Nanobody changes against a Shewanella thioester dehydrase

D49 is the residue to notice first at this site: an acid on a helix whose neighbours G44, V45, L48 and I52 are mostly apolar, with the basic R53 one turn further on. The target is a thioester dehydrase from Shewanella, and the chain used may be only one domain of it. Beside the helix lie a loop with two more acids, D62 and E64, a strand carrying A66, T67 and L68, and a loop running from P30 to P43. Every structure and every verdict on binding below was computed, and no experiment stands behind any of them.

Target sequence: MIESQLPRVLERQVEEQQVRLLLALDAGLPFFQGHFPAQPVLPGVAQLDWAIRFGCDYFGYDAEVATLEVLKFQQLMLPDTKIELLLNNQPGQNKFSFSYQLGDSRFASGRVLLAKGEH

The binder is a nanobody, numbered straight along its chain rather than by an antibody scheme.

Starting nanobody: QVQLQESGGGLVQAGGSLRLSCAASGGIFEAYAMGWFRQAPGKEREFVAASLLSGVVRYYADSVRGRFTISRDNAKNTVYLEMNSLKPEDTAVYYCAALDFVGRQNRRVTEADFWGQGTQVTVSS

Predicted structure:
């Protein structure tokens, strides 16, 4: 087993406090093997891991989380689809929000409070 | 089915250190967050620490932040809890736990789908 993979990024728009990524959910990602054989879906923990890693990388946080707020998993994220990941930083509060969406459809969202400030 | 087995508990003096290990089998670790909870006598079980899939994202209860370190070795399907600067109030049964968010709306990260049998940690004054 290798380290958890990040998804392919098809498009990105990066601003100081806001990032938009269009992600490809390739069916070959290890997260779809056996989770679940009858209905492959992206695990919620993978959705969280990606959002937090991208957010911390772009906004300059160490990935030690203090709190996850308003965490919602509303629709299943399926293989061979495309999903937007929106990240919005609140730098004075050591916090950023994430939202997985496509058009008007919301798939998952939350807010991440980091234990340490920006570096 | 995921099975979790803890090891590494024991008796230690205040200020000492212990390293807990949790070996998991019967499942796919890429789909689970791994973490530790503890339960002291007469108290409710409380969250201690968790690590997401990559080991990069981690979080700690305030009472252990800076003293405990969680890590995971996905090649060995094992999660670790390095406990330093131990205090008598850290005395508890420590449980390894695994959780999956898929298909569960409004799931809290402090809930778990699978539990180990627990390992006793006793910190003497």
């Amino acid at each position: 087993m290798i380290e958890s993979q990040l998804p392919r990024v098809l498009e990105r728009q990066v601003e100081e406090q806001q990032v938009r990524l269009l992600l490809a959910l390739d069916a070959g990602l290890p997260f779809f093997q056996g989770h679940f054989p009858a209905q492959p879906v992206l695990p919620g923990v993978a959705q969280l891991d990606w959002a937090i890693r991208f957010g911390c990388d772009y906004f300059g946080y160490d990935a030690e989380v203090a709190t996850l707020e308003v965490l919602k998993f509303q629709q299943l994220m399926l293989p061979d689809t495309k999903i937007e990941l929106l990240l919005n930083n609140q730098p004075g509060q050591n916090k950023f929000s994430f939202s997985y969406q496509l058009g008007d459809s919301r798939f998952a969202s939350g807010r991440v409070l980091l234990a340490k400030g920006e570096h | 089915q995921v099975q979790l087995q803890e090891s590494g508990g024991g008796l230690v003096q205040a200020g000492g250190s212990l390293r807990l290990s949790c070996a998991a089998s019967g499942g796919i670790f890429e789909a689970y967050a791994m973490g530790w909870f503890r339960q002291a006598p007469g108290k409710e079980r409380e969250f201690v620490a968790a690590s997401l899939l990559s080991g990069v994202v981690r979080y700690y209860a305030d009472s252990v932040r800076g003293r405990f370190t969680i890590s995971r070795d996905n090649a060995k399907n094992t999660v670790y809890l390095e406990m330093n600067s131990l205090k008598p109030e850290d005395t508890a049964v420590y449980y390894c736990a695994a959780l999956d968010f898929v298909g569960r709306q409004n799931r809290r990260v402090t809930e778990a789908d699978f539990w180990g049998q627990g390992t006793q940690v006793t910190v003497s004054s």

In the starting model, CDR2 did much of the work. L52 and L53 lay against the helix, S54 hydrogen-bonded to D49, and R58 formed a salt bridge with D62. In CDR3, F101 covered G44, V45, L48 and F73. This nanobody was the first parent.

The first candidate carried V57F and Y59H, both in CDR2. V57 had rested against the target's D49 and I52, and Y59 against V65 and L68. Together the changes appeared strongly detrimental to predicted binding, and the parent stayed. The model placed neither new side chain reliably, so there were no contacts to compare. The extra bulk of F57 or the greater polarity of H59 may have suited these apolar neighbours poorly, but the pair cannot be separated.

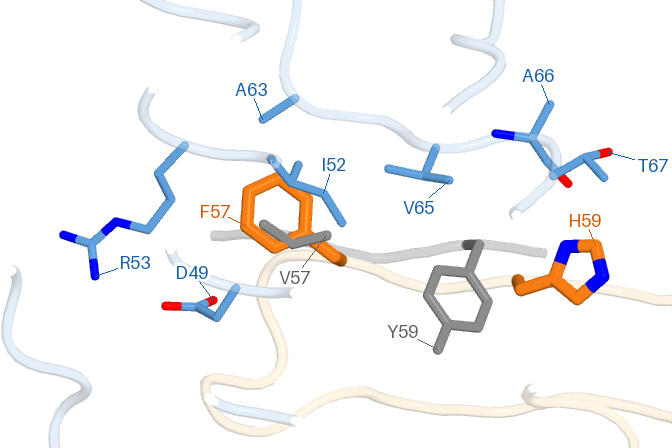
V57F and Y59H near the target's D49, I52, V65 and T67, with old side chains gray, new ones orange and target residues blue. In every panel, a dashed line is a polar contact in that particular model; the text follows the consensus of the predictions, so the two can differ.

A33W in CDR1 was combined with L53H and S54R in CDR2. A33 had touched V45, L53 had covered F31, V45 and A46, and S54 had hydrogen-bonded to D49 and contacted R53. Taken on its own, this candidate may well bind the target far less tightly than the parent, by prediction, so the parent was kept. Again no dependable pose came back. One likely problem was R54, which put a positive charge near the target's own R53.

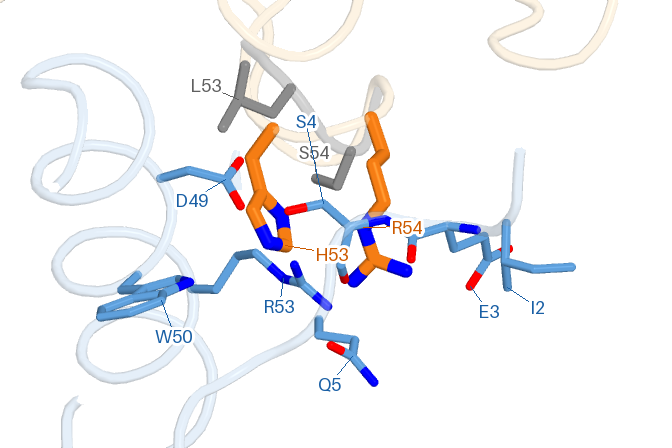
L53H and S54R, laid onto the earlier design's pose, near the target's D49, W50 and R53.

The next candidate paired R58K in CDR2 with F101G in CDR3. R58 had bridged to D62, touched E64 and made backbone-to-backbone hydrogen bonds with A63 and V65, while F101 had covered G44, V45, L48 and F73. Introducing both was predicted to give steady binding, and the parent was not replaced. K58 kept the backbone bonds but lost the modelled salt bridge, and G101 only grazed G44 and V45. Lysine's retained positive charge probably still suited the acidic loop.

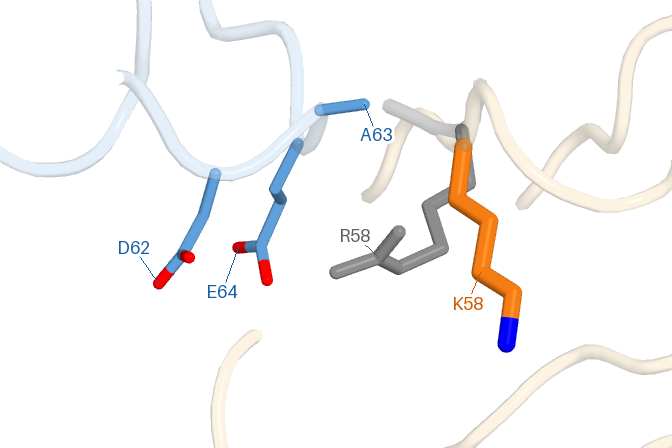
R58K near the target's D62, A63 and E64.

L53P and V56I both fell in CDR2. L53 had lain against F31, V45 and A46, and V56 against R53. The pair appeared strongly beneficial to predicted binding, and the candidate became the parent. P53 touched V45 and D49, I56 stayed on R53, and the backbone of S54 gained a hydrogen bond to D49. R58, however, lost its salt bridge with D62 and its contact with E64. The contacts do not readily explain so large a gain, nor say which change brought it.

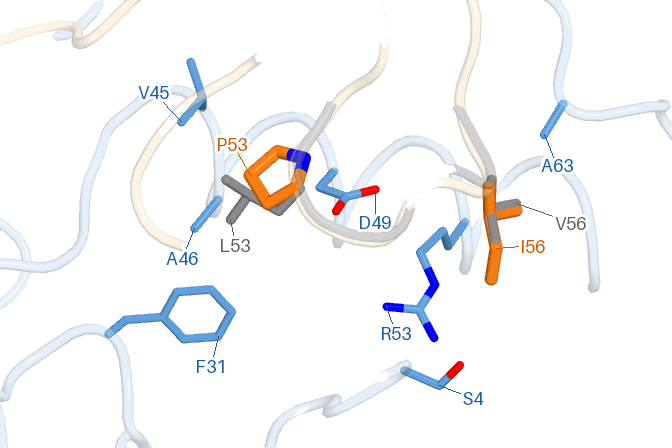
L53P and V56I near the target's F31, V45, D49 and R53.

I28S in CDR1 came with P53V in CDR2. I28 had lightly touched P30, Q33 and G34, and P53 had contacted V45 and D49. On its own, this candidate may well bind less tightly than the parent, according to the prediction, and it was set aside. S28 now brushed only G34, whereas V53 held both of its contacts and added F31. The contact at position 53 therefore gives no reason for the loss.

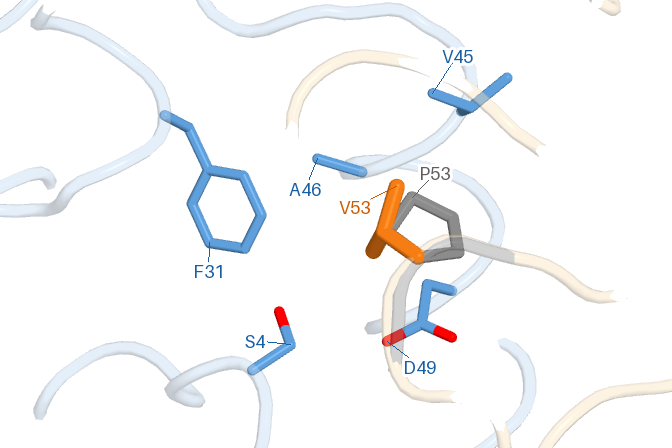
P53V near the target's F31, V45, A46 and D49.

L99G and D100L changed neighbouring CDR3 positions. L99 had only skimmed V45, and D100 had hydrogen-bonded to H35. Introducing the pair was predicted to give tighter binding, and this candidate became the parent. G99 still skimmed V45, while L100 rested against H35 and P43 and formed backbone-to-backbone hydrogen bonds with G44 and V45. R58 also regained its salt bridge with D62. An apolar leucine probably suited P43 better than a charged aspartate, though L99G came with it.

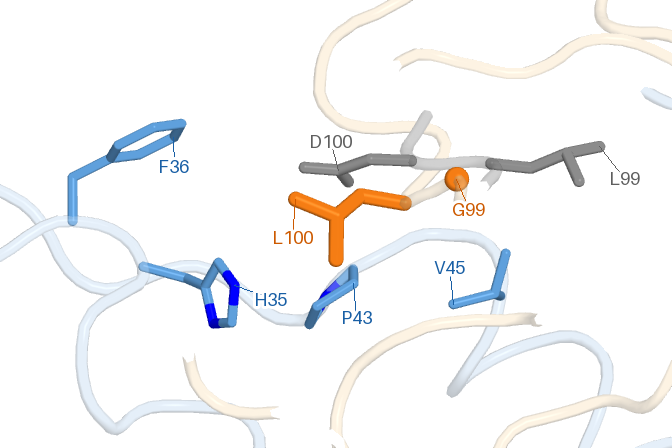
D100L and L99G near the target's H35, F36, P43 and V45.

L52I in CDR2 was joined by G99L and V109I in CDR3. L52 had lain against L48 and D49, G99 had skimmed V45, and V109 had touched L68. The set appeared strongly detrimental to predicted binding, so the parent remained. I52 kept D49 but lost L48, while positions 99 and 109 kept their former contacts. Y59 even gained T67, and R107 a backbone-to-backbone bond with L71. The lost apolar contact with L48 may have contributed, but the three changes were never separated.

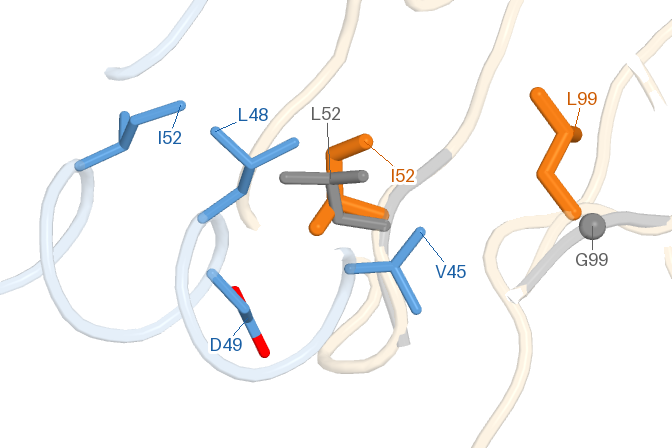
L52I and G99L near the target's V45, L48, D49 and I52.

P53W in CDR2 was tried with R104A in CDR3. P53 had touched F31, V45 and D49, and R104 had only brushed F73. On its own, this candidate may well bind far less tightly than the parent, as modelled, and it was not carried forward. W53 kept F31 but lost V45 and D49, and the S54 backbone bond to D49 disappeared too. A104 still brushed F73. Tryptophan's bulk was probably a poor fit for this spot.

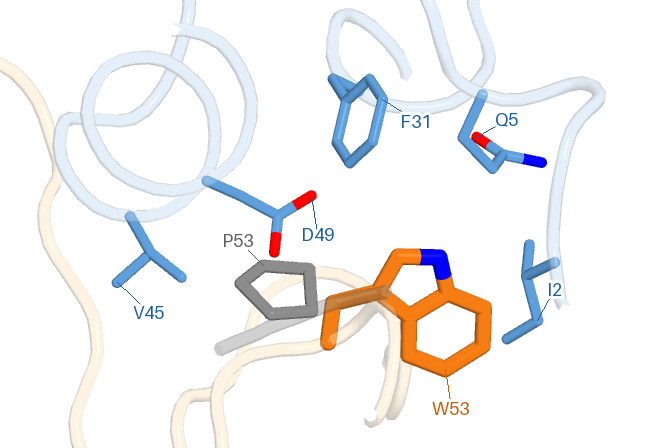
P53W near the target's F31, V45 and D49.

L100H and F101W were neighbouring changes in CDR3. L100 had rested against H35 and P43 and paired through its backbone with G44 and V45. F101 had covered G44, V45, L48 and F73, with a backbone-to-backbone bond to G44. Introducing both was predicted to leave binding steady, and the parent stayed. H100 added F36 but lost the backbone bond with V45, and W101 kept everything F101 had. Swapping one aromatic side chain for another probably changed little here.

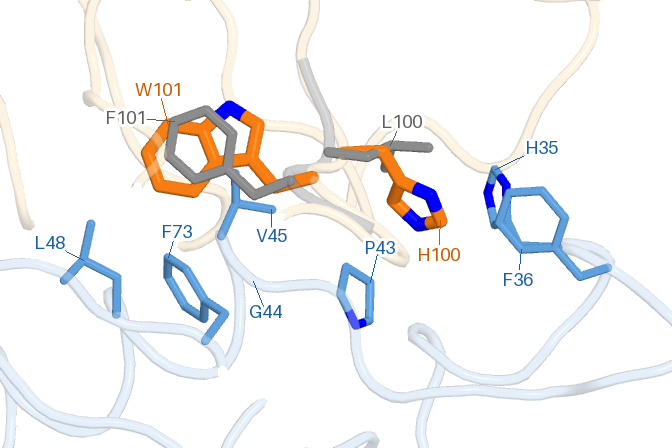
F101W and L100H near the target's H35, P43, G44, V45 and L48.

L52F and Y59D were both in CDR2. L52 had lain against L48 and D49, and Y59 against V65. The pair appeared strongly detrimental to predicted binding, and the parent was retained. F52 kept both contacts and added V45, and D59 still touched V65, but the whole pose shifted. R58 lost E64 and L100 lost H35. A negative charge beside apolar V65 was probably unfavourable, although the effect of F52 cannot be split from it.

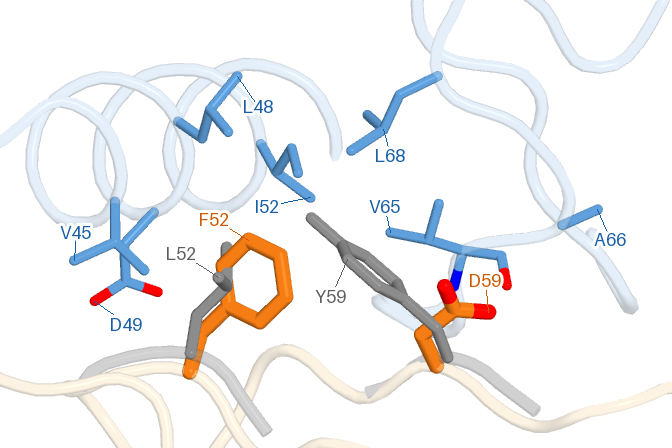
L52F and Y59D near the target's L48, D49, I52, V65 and L68.

E30S in CDR1, R58K in CDR2 and Q105A in CDR3 were introduced together. E30 had touched P30, R58 had bridged to both D62 and E64 and made its backbone bonds with A63 and V65, and Q105 had just reached F73. Taken on its own, this candidate may well bind as tightly as the parent, by prediction, and the parent was left in place. S30 made only slight contact with I2, S4 and F31, K58 kept just the backbone bonds, and A105 still grazed F73. As before, lysine's positive charge probably remained acceptable beside the acids.

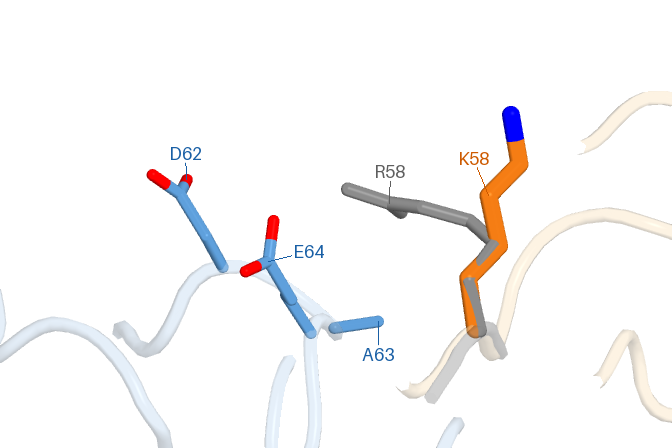
R58K near the target's D62, A63 and E64, in the candidate that also carried E30S and Q105A.

R58W in CDR2 was paired with V102G in CDR3. R58 had bridged to D62 and E64 and bonded through its backbone to A63 and V65, and V102 had contacted F36 and P43. Introducing the two was predicted to give much looser binding, and the parent held. W58 moved onto V65 and L68, G102 made only faint contact with H35, F36 and V41, and the pose shifted. Giving up the positive charge facing D62 and E64 was a likely cost, though V102G may have added to it.

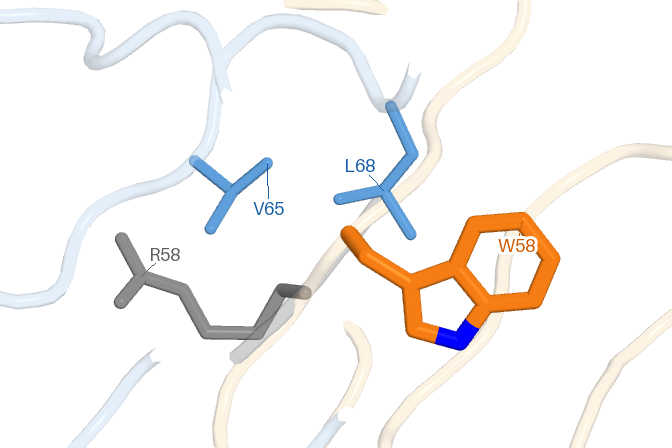
R58W near the target's V65 and L68, with the old binder laid onto the new pose.

E30F in CDR1 was combined with R58Y in CDR2. E30 had touched P30, while R58 had made its salt bridges with D62 and E64 and its backbone bonds with A63 and V65. The pair appeared detrimental to predicted binding, and the parent stayed. F30 spread over I2, P30 and F31, and Y58 settled on V65 and L68, but the pose shifted and A33 lost V45. The missing positive charge at position 58 probably counted against this candidate as well.

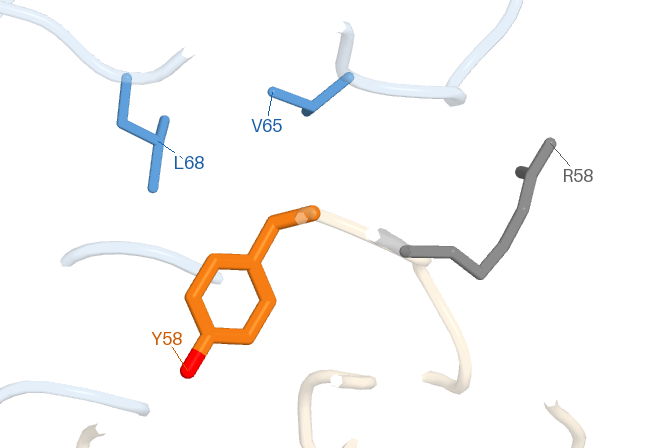
R58Y near the target's V65 and L68, with the old binder laid onto the new pose.

A31V in CDR1 was tried with F101G and Q105V in CDR3. A31 had touched F31, F101 had covered G44, V45, L48 and F73, and Q105 had brushed F73. On its own, this candidate may well bind more tightly than the parent, according to the prediction, and it became the parent. V31 reached both P30 and F31, G101 only skimmed V45, and V105 had no lasting contact. V102 moved from F36 and P43 onto G44 and F73. Valine's larger apolar surface probably suited P30 and F31, but the gain belongs to all three changes.

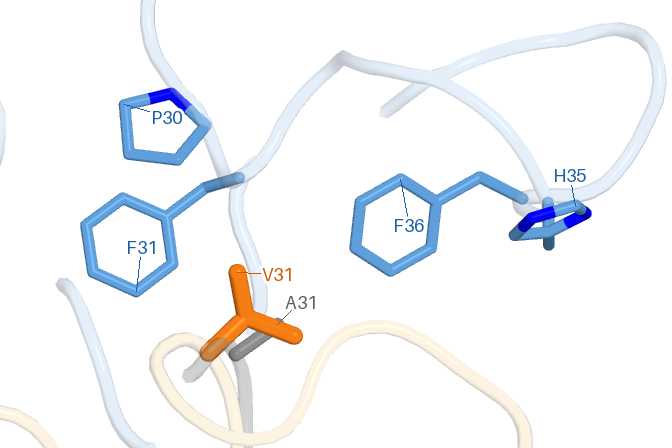
A31V near the target's P30, F31, H35 and F36.

I28Q in CDR1 was joined by L52I in CDR2 and L100F in CDR3. I28 had touched Q33, L52 had lain against L48 and D49, and L100 had contacted P43 and paired through its backbone with G44 and V45. Introducing all three was predicted to give far looser binding, and the parent was kept. Q28 made only slight contacts, I52 again lost L48, and F100 merely skimmed V45. The lost apolar contacts with L48 and P43 probably hurt, in shares that cannot be told.

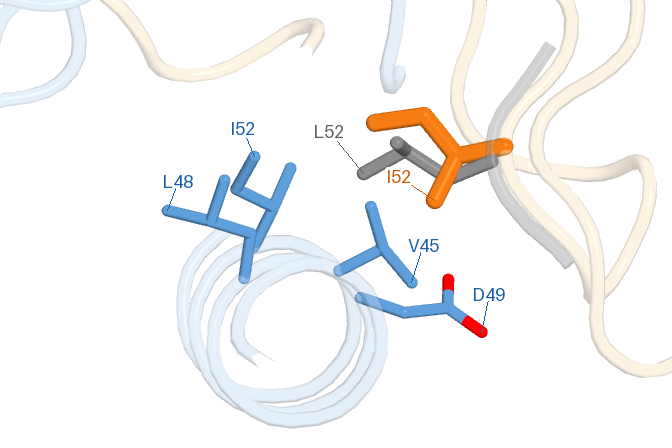
L52I near the target's V45, L48, D49 and I52.

V57H in CDR2 came with G99W and R107W in CDR3. V57 had rested against I52, G99 had skimmed V45, and R107 had barely reached L68. The set appeared strongly detrimental to predicted binding, and the parent was not replaced. H57 gained a hydrogen bond to D49 and touched I52, R53 and A63, W99 still skimmed V45, and W107 lay on L68. Yet S54 and I56 lost R53, and R58 lost its salt bridge with D62. The new contacts at the changed positions do not explain the drop.

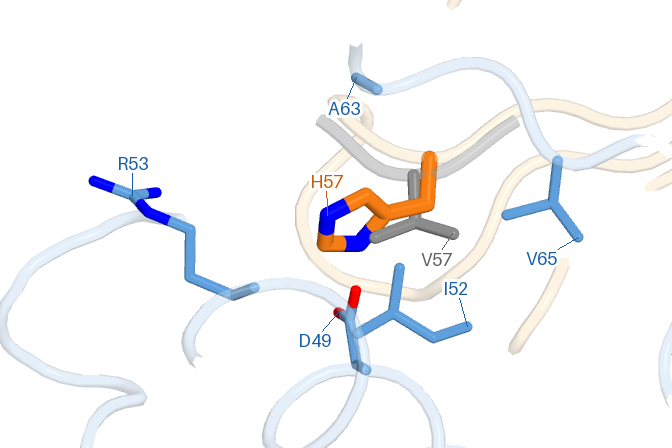
V57H near the target's D49, I52, R53 and A63.

I28T in CDR1 was paired with R58K in CDR2. I28 had touched Q33. R58 had bridged to D62, hydrogen-bonded through its side chain to the backbone of A63, paired backbone to backbone with A63 and V65, and touched E64. On its own, this candidate may well bind as tightly as the parent, as modelled, and the parent stayed. T28 had no lasting contact, and K58 kept only the backbone-to-backbone bonds. Lysine's positive charge again probably sufficed.

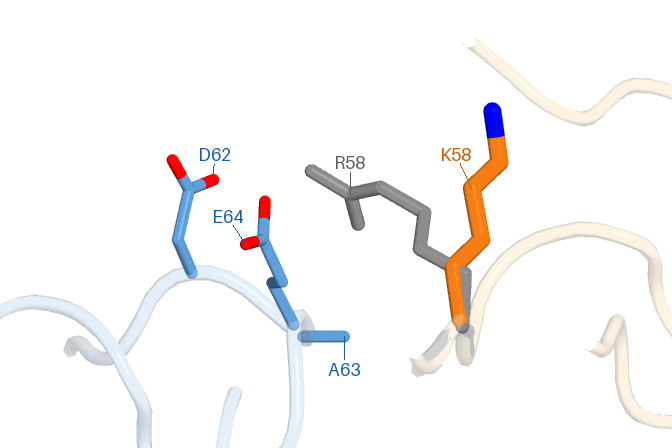
R58K near the target's D62, A63 and E64, in the candidate that also carried I28T.

E30D in CDR1, Y59F in CDR2 and G101A in CDR3 were combined. E30 had touched P30 and hydrogen-bonded through its backbone to Q5, Y59 had lain against V65 and L68, and G101 had skimmed V45. Introducing them was predicted to give steady binding, so the parent was unchanged. D30 kept the backbone bond but lost P30, F59 kept both contacts, and A101 had none that lasted. Phenylalanine kept the aromatic ring, which probably mattered more here than tyrosine's hydroxyl.

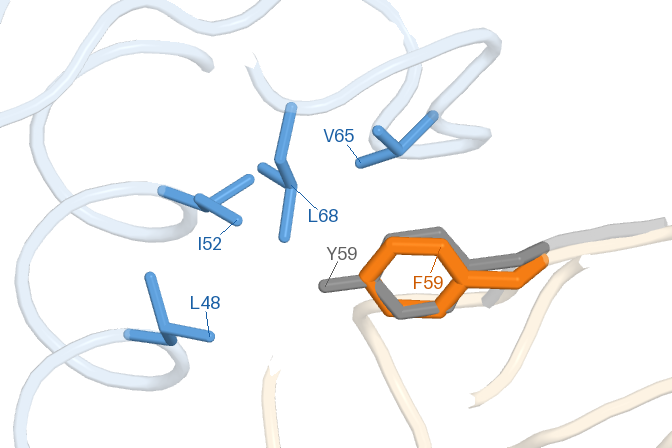
Y59F near the target's L48, I52, V65 and L68.

The overall best was therefore the candidate that brought in A31V, F101G and Q105V, on top of L53P, V56I, L99G and D100L. It was predicted to bind far more tightly than the starting nanobody, with a confidently modelled interface.

Final nanobody: QVQLQESGGGLVQAGGSLRLSCAASGGIFEVYAMGWFRQAPGKEREFVAASLPSGIVRYYADSVRGRFTISRDNAKNTVYLEMNSLKPEDTAVYYCAAGLGVGRVNRRVTEADFWGQGTQVTVSS

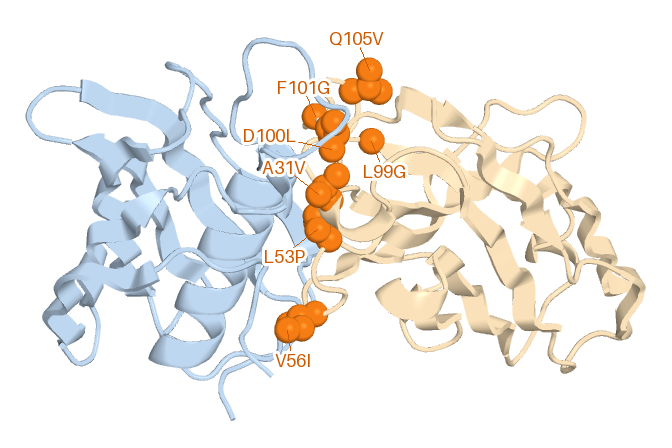
The whole final complex, with the target pale blue, the binder pale orange and the side chains that differ from the start shown as orange spheres.

Overall, the predictions favor a nanobody that covers the target's helix with modest apolar side chains and meets its acidic loop with a positive charge. At position 52 they favor leucine, over L48 and D49; both isoleucine candidates and the phenylalanine one fell far behind, always with other changes present. At 53 proline did best, while histidine, valine and tryptophan all appeared in weaker candidates. Valine is the safer choice at 57, beside I52, since neither F nor H came through in company. Position 59 wants an aromatic ring against V65 and L68: F held steady, whereas the candidates with H or D dropped sharply.

At 58, arginine or lysine suits D62 and E64. Lysine held steady three times despite losing the modelled salt bridge, so the positive charge seems to matter more than that exact contact, and W and Y are best avoided. In CDR3, leucine at 100 fits P43, and histidine was tolerated there. Position 101 does not need a large side chain, as glycine, alanine and tryptophan all appeared in candidates that at least held level. In CDR1, valine at 31 suits P30 and F31, while 28 and 30 look more forgiving. Because every candidate carried more than one change, each of these preferences is a lead to test singly, not a settled rule.